Side-Chain Preferences of a Minibinder Against a Phosphoribulokinase/Uridine Kinase Domain-Containing Protein

The surface covered by the binder runs from a short helix, through a loop, into a pair of strands joined by a turn, and it presents both nonpolar side chains and exposed backbone. It belongs to a phosphoribulokinase/uridine kinase domain-containing protein from Streptomycetaceae, and the binder is a helical miniprotein of 65 residues. All structures and changes in binding described here are computed, and none has been confirmed by experiment.

Target sequence: MTGVLAVAGGTASGKSTLAEALSLQCPESIALVHLDDYYVPAHDPLRGVWTVSAGGHAILDWNHPGSIDEAAVSAAIDMALARPGVRLVVVEGLFALTLPSVRERADWRVYVDAPDDVRLARKILRKIEVQRQDPRLSLLNYLQSGRDRHVAHVAPSRAVADLVVDGTHEGPEMLAAVLGLVGPLLSAVPDPLSDPAPAARPRRARAVTPRTHQLPAAAV

Starting binder sequence: SKKEEFLKEIAELMELVKASPSKEDNPAAVKEANRIIRLIQAAGLPDDEELIKAIGAVLKYLANR

In silico complex, binder last:
């Protein structure tokens, strides 16, 4: 038995981190589909939505759900569901609850919610600290269109979620909320003819204990 | 045909864009391109190579001025 989990939320809400942490719980049983991999390519302009950048040039509107190749996404979900051993396909992205082709296939719908100011602060820090880039263009694009696109296309999809996760919480808290939702699927007993029950699991144990000097096993 | 009508609309858009040399008109031109794209999609023609080439030329022009 397989299922589909959609994980939506704004830029820098924590949705990608949550989806990745979930996939690591059962790497052989969880397939992860990132919507960011399925934007329409620039050479196929009839399938996307276009806008003007802060610099005045026509570009694909990365913040519009119409610029996602929904057919490619549907095919990716189909391929993931067909993989042997997969029990859960996680579809993560800004528009995971906006696109009918994802929303309607989801057995569980999660929205990771974080305040606009927190998300903007996180995005700017990532640009500076991780990408080592000047954040000015990111701020200008946010003010010109990104904020309004979020309000129009991402924020309303919160209303269709089965579970809203507070993206300001620590990673383990966010993960625990989602495991409460999908955990029964992931813990299904294998066919009795294939594997014996595991020996007692003193470790939680699928989770490897972190290095001792960094976190005293409190990665909760 | 619908295809011929779309090709005509795209050609007219390109003429208007070339007649207006300022990129200040790019937002209006992109809005019109999106409108035509939506109609092409609704007509079931998003894979037509002639339409792709025609609208692509407009968008490339607007991307580079």
């Amino acid at each position: 038995m397989t299922g589909v989990l959609a994980v939506a939320g704004g830029t820098a809400s924590g949705k990608s981190t949550l989806a990745e942490a979930l996939s690591l719980q059962c790497p052989e049983s969880i397939a992860l589909v990132h919507l960011d991999d399925y934007y329409v390519p620039a050479h196929d302009p009839l399938r996307g939505v276009w806008t003007v950048s802060a610099g005045g040039h026509a570009i694909l509107d990365w913040n519009h759900p119409g610029s996602i190749d929904e057919a490619a996404v549907s095919a990716a979900i189909d391929m993931a569901l067909a993989r042997p051993g997969v029990r859960l396909v996680v579809v993560e992205g800004l528009f995971a609850l906006t696109l009918p082709s994802v929303r309607e296939r989801a057995d569980w719908r999660v929205y990771v919610d974080a305040p606009d100011d927190v998300r903007l602060a996180r995005k700017i820090l990532r640009k500076i600290e991780v990408q080592r880039q000047d954040p000015r263009l990111s701020l200008l694009n946010y003010l010109q269109s990104g904020r309004d696109r979020h309000v129009a296309h991402v924020a309303p999809s919160r209303a269709v979620a089965d579970l809203v996760v507070d993206g300001t919480h620590e990673g383990p808290e966010m993960l625990a909320a989602v495991l409460g939702l999908v955990g029964p699927l992931l813990s299904a007993v294998p066919d009795p003819l294939s594997d014996p029950a595991p020996a007692a699991r003193p470790r939680r144990a699928r989770a490897v204990t972190p290095r001792t000097h960094q976190l005293p096993a409190a990665a909760v | 045909s619908k295809k011929e009508e779309f090709l005509k609309e795209i050609a007219e858009l390109m003429e208007l864009v070339k007649a207006s040399p300022s990129k200040e008109d790019n937002p209006a031109a992109v809005k019109e391109a999106n409108r035509i794209i939506r109609l092409i999609q609704a007509a079931g023609l998003p894979d037509d190579e002639e339409l792709i080439k025609a609208i692509g030329a407009v968008l490339k022009y607007l991307a580079n001025r």

In the starting model, binder helices 2 and 3 lie against the target. Binder residues I37, I40, I52 and I55 gather around target L46 in the short helix, while binder D47 forms a salt bridge with target R47. Along the strands, binder V30, N34 and L59 meet target W50, and several binder residues form hydrogen bonds with the target backbone. Each candidate is made from, and compared with, the incumbent, meaning the best design so far.

(1) Versus the incumbent, L59D is predicted to bind far worse. Binder L59, in helix 3, rests against target W50, and with aspartate there the binder cannot be placed reliably on the target. A short, charged side chain is probably a poor partner for the indole ring, since it offers little nonpolar surface and is costly to remove from water. The starting design remains the incumbent.

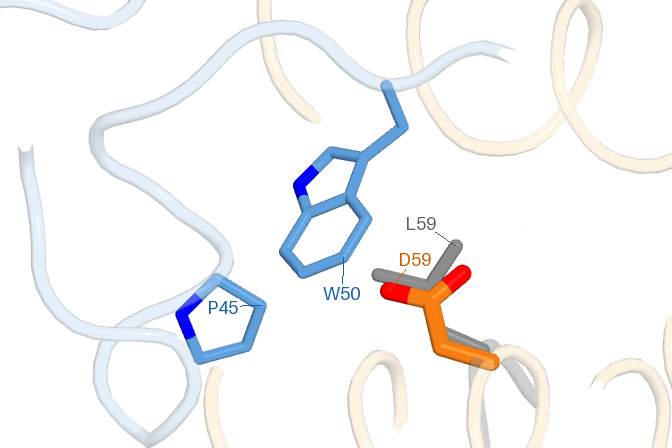
L59D laid onto the earlier design's pose, with the old side chain in gray, the new one in orange and target P45 and W50 in blue. In every panel, a dashed line is a polar contact in that particular model; only those that persist from model to model count as bonds in the text.

(2) With S22D/Q41K, predicted affinity is greatly diminished. Binder S22 lies in a loop without a persistent target contact, whereas Q41, in helix 2, hydrogen-bonds to the backbone of target L46. The candidate has no dependable bound arrangement and is dropped. Loss of that hydrogen bond is a possible cause, but the effects of the two mutations cannot be separated.

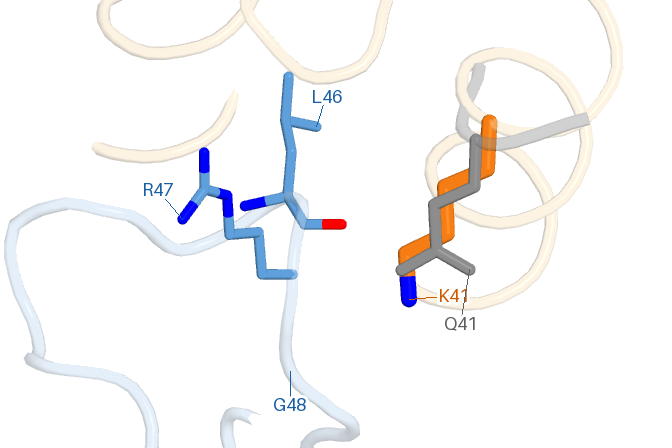
Q41K beside target L46, R47 and G48.

(3) V30N/I37V is computed to be a large regression from the incumbent. Both positions lie in helix 2, where V30 nestles against target W50, T51, V52 and A58, and I37 meets target L46. The candidate yields no well-defined complex. Making one nonpolar contact polar while shortening another plausibly weakens this face of the helix, although either change might dominate.

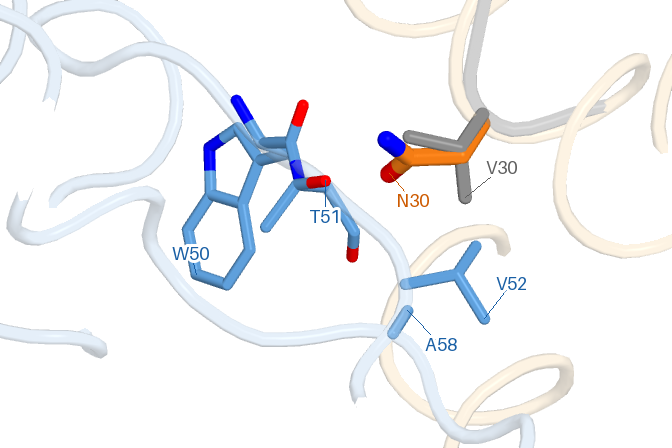
V30N laid onto the earlier design's pose, with target W50, T51, V52 and A58.

(4) Versus the incumbent, the L45K variant is modelled as about an equally good binder. This binder loop position only grazes target L46, whether it holds leucine or lysine. The new charge can presumably stay in water at the rim of the interface. The mutation is not carried forward.

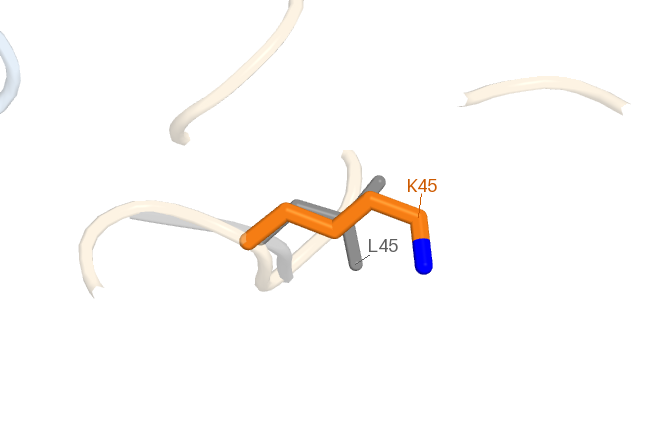
L45K, with no target residue close enough to be drawn.

(5) V30I, compared with the incumbent, is predicted to reduce affinity sharply. Isoleucine adds only a methylene group to the helix 2 valine that fits against target W50, T51, V52 and A58, yet the binder no longer finds a convincing placement. The inference is that size and shape matter here as well as hydrophobicity. Valine stays.

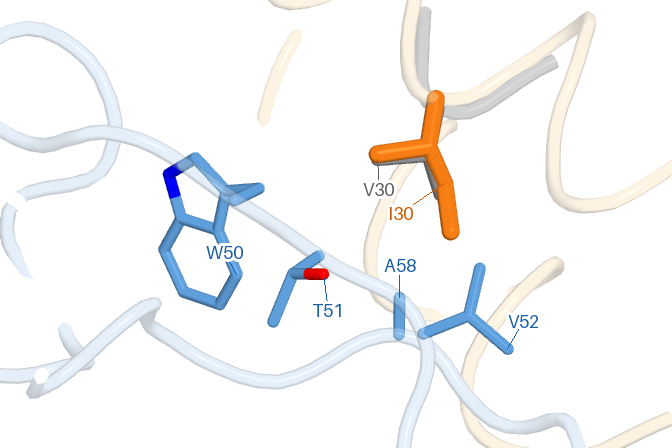
V30I beside target W50, T51, V52 and A58.

(6) For binding to the target, I55M is predicted to be beneficial. Binder I55, in helix 3, lies against target P45 and L46, and methionine keeps the same partners, so the contacts alone do not explain the gain. Its longer, unbranched and more flexible side chain may conform better to the short target helix. This candidate becomes the incumbent.

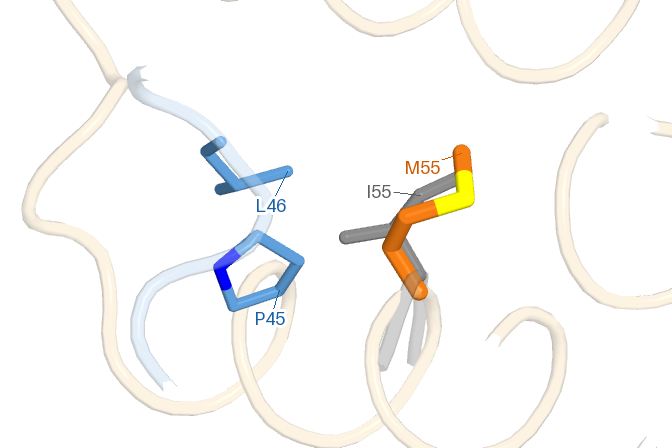
I55M beside target P45 and L46.

(7) Versus the incumbent, A28K/Q41R is predicted to bind better. Both sites are in helix 2, and position 28 has no lasting target contact before or after. At position 41, a hydrogen bond to the backbone of target L46 gives way to arginine packing against target L46 and R47, while binder K23 gains packing against target G56. The long arginine side chain is a plausible source of the improvement, but neither mutation is tested alone. Both are carried forward with I55M.

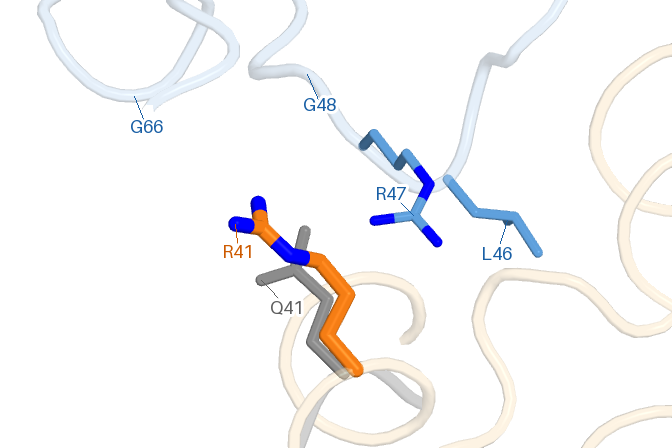
Q41R beside target L46, R47, G48 and G66.

(8) With P46E/L59F, predicted affinity falls far below that of the incumbent. Binder P46, in a loop, only brushes target L46 and R47, and glutamate does likewise while also approaching target D44, where like charges may repel. In helix 3, F59 keeps the contact with target W50 and adds target P45. Binder M55 gains packing against target P45, but binder L62 trades its backbone hydrogen bond with target A58 for packing. The added contacts apparently fail to compensate, and the pair is discarded.

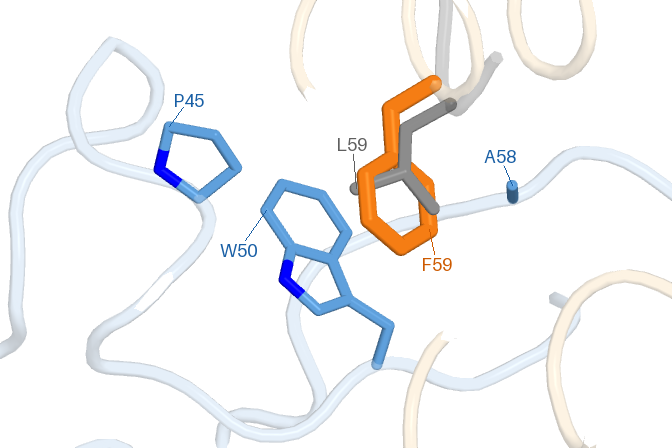
L59F beside target P45, W50 and A58.

(9) I52K/G56A is a severe regression in predicted binding. In helix 3 of the incumbent, I52 sits against target P45 and L46, and G56 lightly touches target P45. The candidate cannot be positioned with confidence. Lysine would bring charge into a nonpolar contact, and alanine would add a methyl group where space may be short, so either could be responsible.

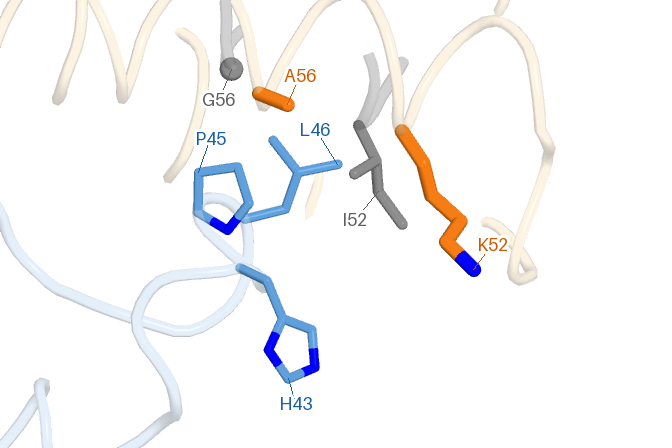
I52K/G56A laid onto the earlier design's pose, with target H43, P45 and L46.

(10) Versus the incumbent, the V30I/P46E variant is expected to be the weaker binder. I30 retains the valine's partners, target W50, T51, V52 and A58, and binder position 46 still only skims target L46 and R47. Binder K23, however, loses its packing against target G56. A larger residue at position 30 may displace helix 2, which would agree with candidate 5, although P46E could share the cost. Neither mutation is kept.

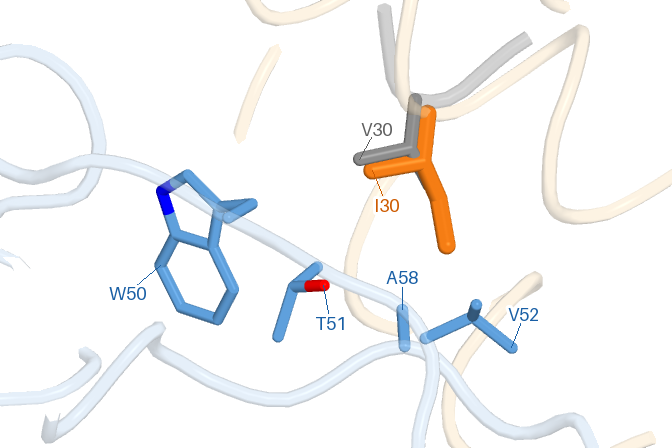
V30I with target W50, T51, V52 and A58.

(11) For binding to the target, N34L/M55V is predicted to be very harmful. Binder N34, in helix 2, both lies against target W50 and hydrogen-bonds to its backbone, while M55, in helix 3, contacts target L46. No reliable complex emerges after mutation. A leucine side chain cannot make that hydrogen bond and valine lacks the reach of methionine, so both changes may contribute.

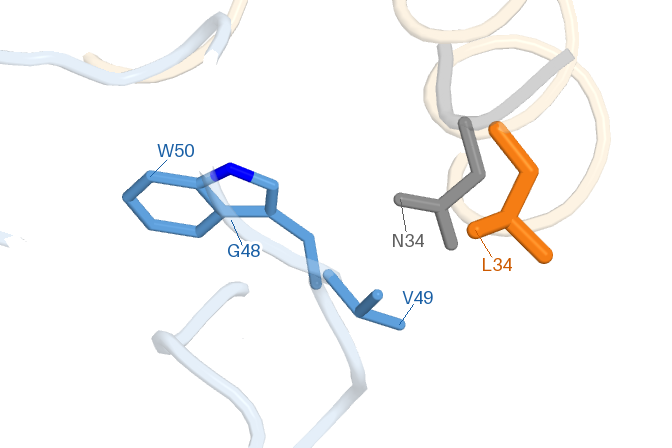
N34L laid onto the earlier design's pose, with target G48, V49 and W50.

(12) L59F alone, compared with the incumbent, is predicted to reduce affinity. Phenylalanine extends the leucine's contact with target W50 to target P45 and A58, and binder M55 and L62 also gain packing. Yet hydrogen bonds are lost between binder K23 and target G55, binder L62 and target A58, and binder R65 and target H57. The ring probably wedges the binder away from the strands, and leucine is retained. The larger loss in candidate 8 suggests that P46E carries its own penalty in that pair.

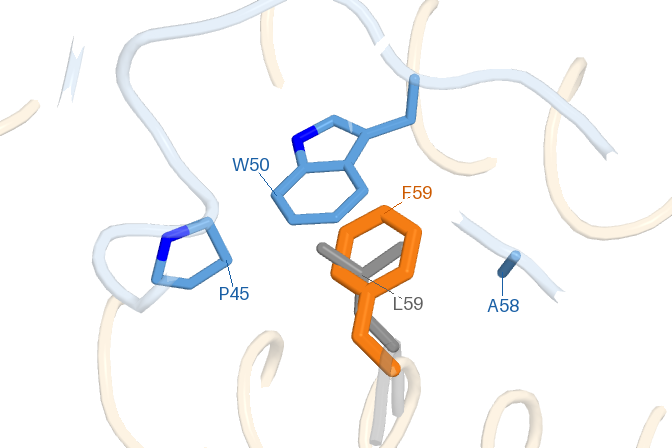
L59F with target P45, W50 and A58.

(13) Versus the incumbent, N34L/L51K is predicted to bind far worse. The helix 2 side chain that hydrogen-bonds to the backbone of target W50 is again removed, and L51, in helix 3, has only a glancing contact with target L46 before mutation. The resulting placement is uncertain. Two large losses sharing N34L point toward the asparagine, but neither isolates it, and lysine at position 51 might disturb the binder's own fold.

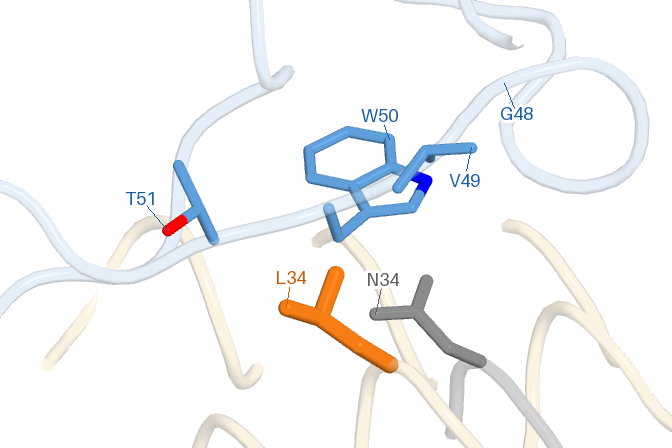
N34L laid onto the earlier design's pose, with target G48, V49, W50 and T51.

(14) With V30M, computed affinity is much diminished. Methionine still meets target W50, T51, V52 and A58, but binder K23 loses its packing against target G56, as in candidate 10. Keeping the same neighbours does not ensure the same fit, and the longer side chain probably shifts the start of helix 2 away from the target's turn. Valine again stays.

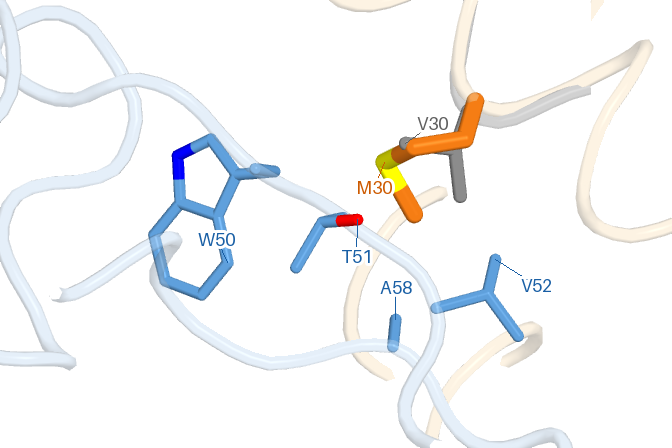
V30M beside target W50, T51, V52 and A58.

(15) I37W/R65T is modelled as a major regression from the incumbent. Binder I37, in helix 2, rests against target L46, and the terminal R65 hydrogen-bonds through its backbone to target H57. The candidate has no trustworthy bound structure. Threonine could in principle preserve a backbone bond, so crowding by tryptophan seems the likelier cause, though the pair cannot establish this.

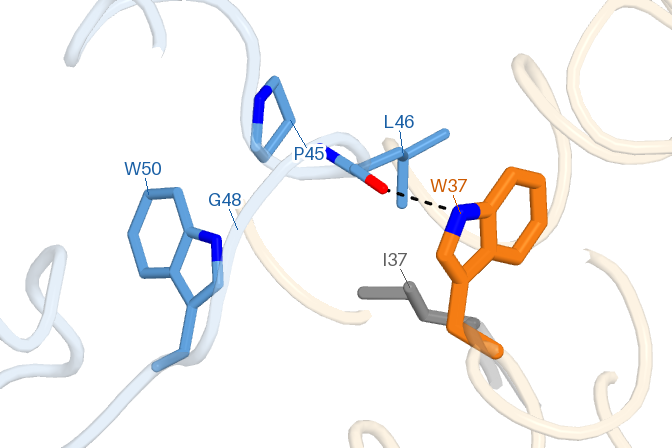
I37W beside target P45, L46, G48 and W50.

(16) Versus the incumbent, the M55F variant is predicted to be the weaker binder. Both side chains reach from helix 3 to target L46, so the contacts offer no direct explanation. Together with candidate 6, the result suggests that a flexible chain suits this site better than a branched chain or a rigid ring. Methionine is retained.

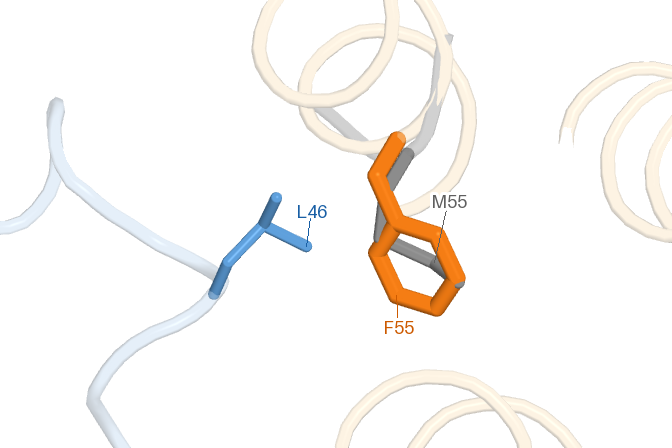
M55F beside target L46.

(17) K53E/K60S, compared with the incumbent, is predicted to leave affinity about unchanged. Neither helix 3 position engages the target consistently, before or after mutation. This probably explains why reversing one charge and removing another has so little net effect. The pair is not adopted.

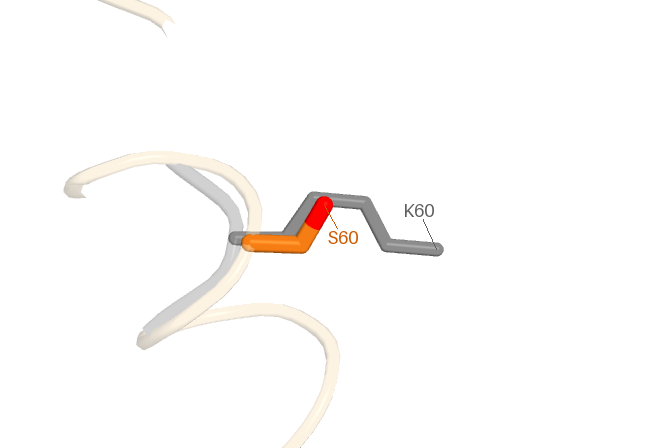
K60S, with no target residue near enough to be drawn.

(18) For binding to the target, L62E is expected to be strongly harmful. Binder L62, near the end of helix 3, forms a backbone-to-backbone hydrogen bond with target A58. Glutamate makes only marginal contact with target H57 and A58, and binder R65 also loses its hydrogen bond to target H57. The charged side chain probably unsettles the binder's C-terminus, illustrating how a backbone interaction can depend on side-chain identity. The incumbent stands.

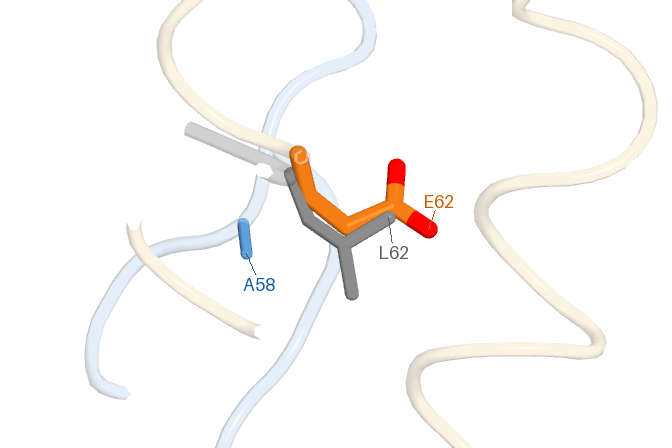
L62E beside target A58.

The best design overall is candidate 7, which carries A28K/Q41R/I55M. It is predicted to bind far better than the starting design, and its interface is modelled with confidence.

Final binder sequence: SKKEEFLKEIAELMELVKASPSKEDNPKAVKEANRIIRLIRAAGLPDDEELIKAMGAVLKYLANR

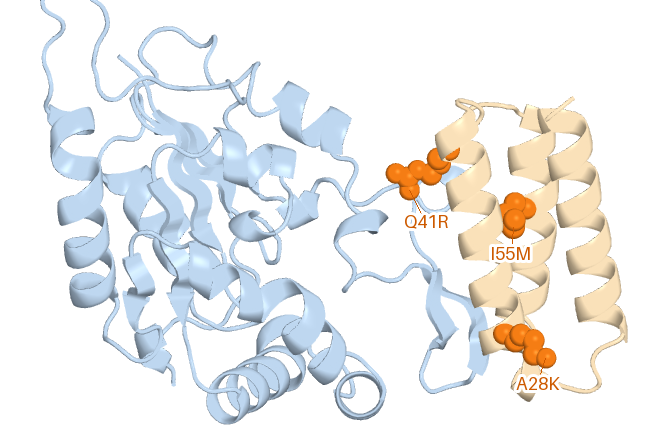
The final complex, with the target in pale blue, the binder in pale orange and the side chains changed by A28K/Q41R/I55M as orange spheres.

The predictions favor a binder that covers the target's short helix with nonpolar side chains. Binder I37, I40, I52 and M55 surround target L46, with methionine preferred over isoleucine and phenylalanine at position 55. Beside them, binder R41, favored in combination with K28, lies along target L46 and R47, and binder D47 keeps its salt bridge to target R47, although neither D47 nor I40 is tested by mutation.

Along the target strands, the predictions favor close fit over bulk: a small valine at binder position 30, leucine at 59 and 62, and probably a hydrogen-bonding asparagine at 34. These accompany hydrogen bonds from binder K23, N26, L62, A63 and R65 to the target segment G55 to A58. The changes to avoid are larger side chains at binder positions 30 and 59, acidic ones at 59 and 62, and extra packing gained at the expense of those hydrogen bonds. Paired mutations argue less directly against lysine at binder position 52, tryptophan at 37 and glutamate at 46. Changes of charge appear best tolerated at peripheral binder positions such as 45, 53 and 60.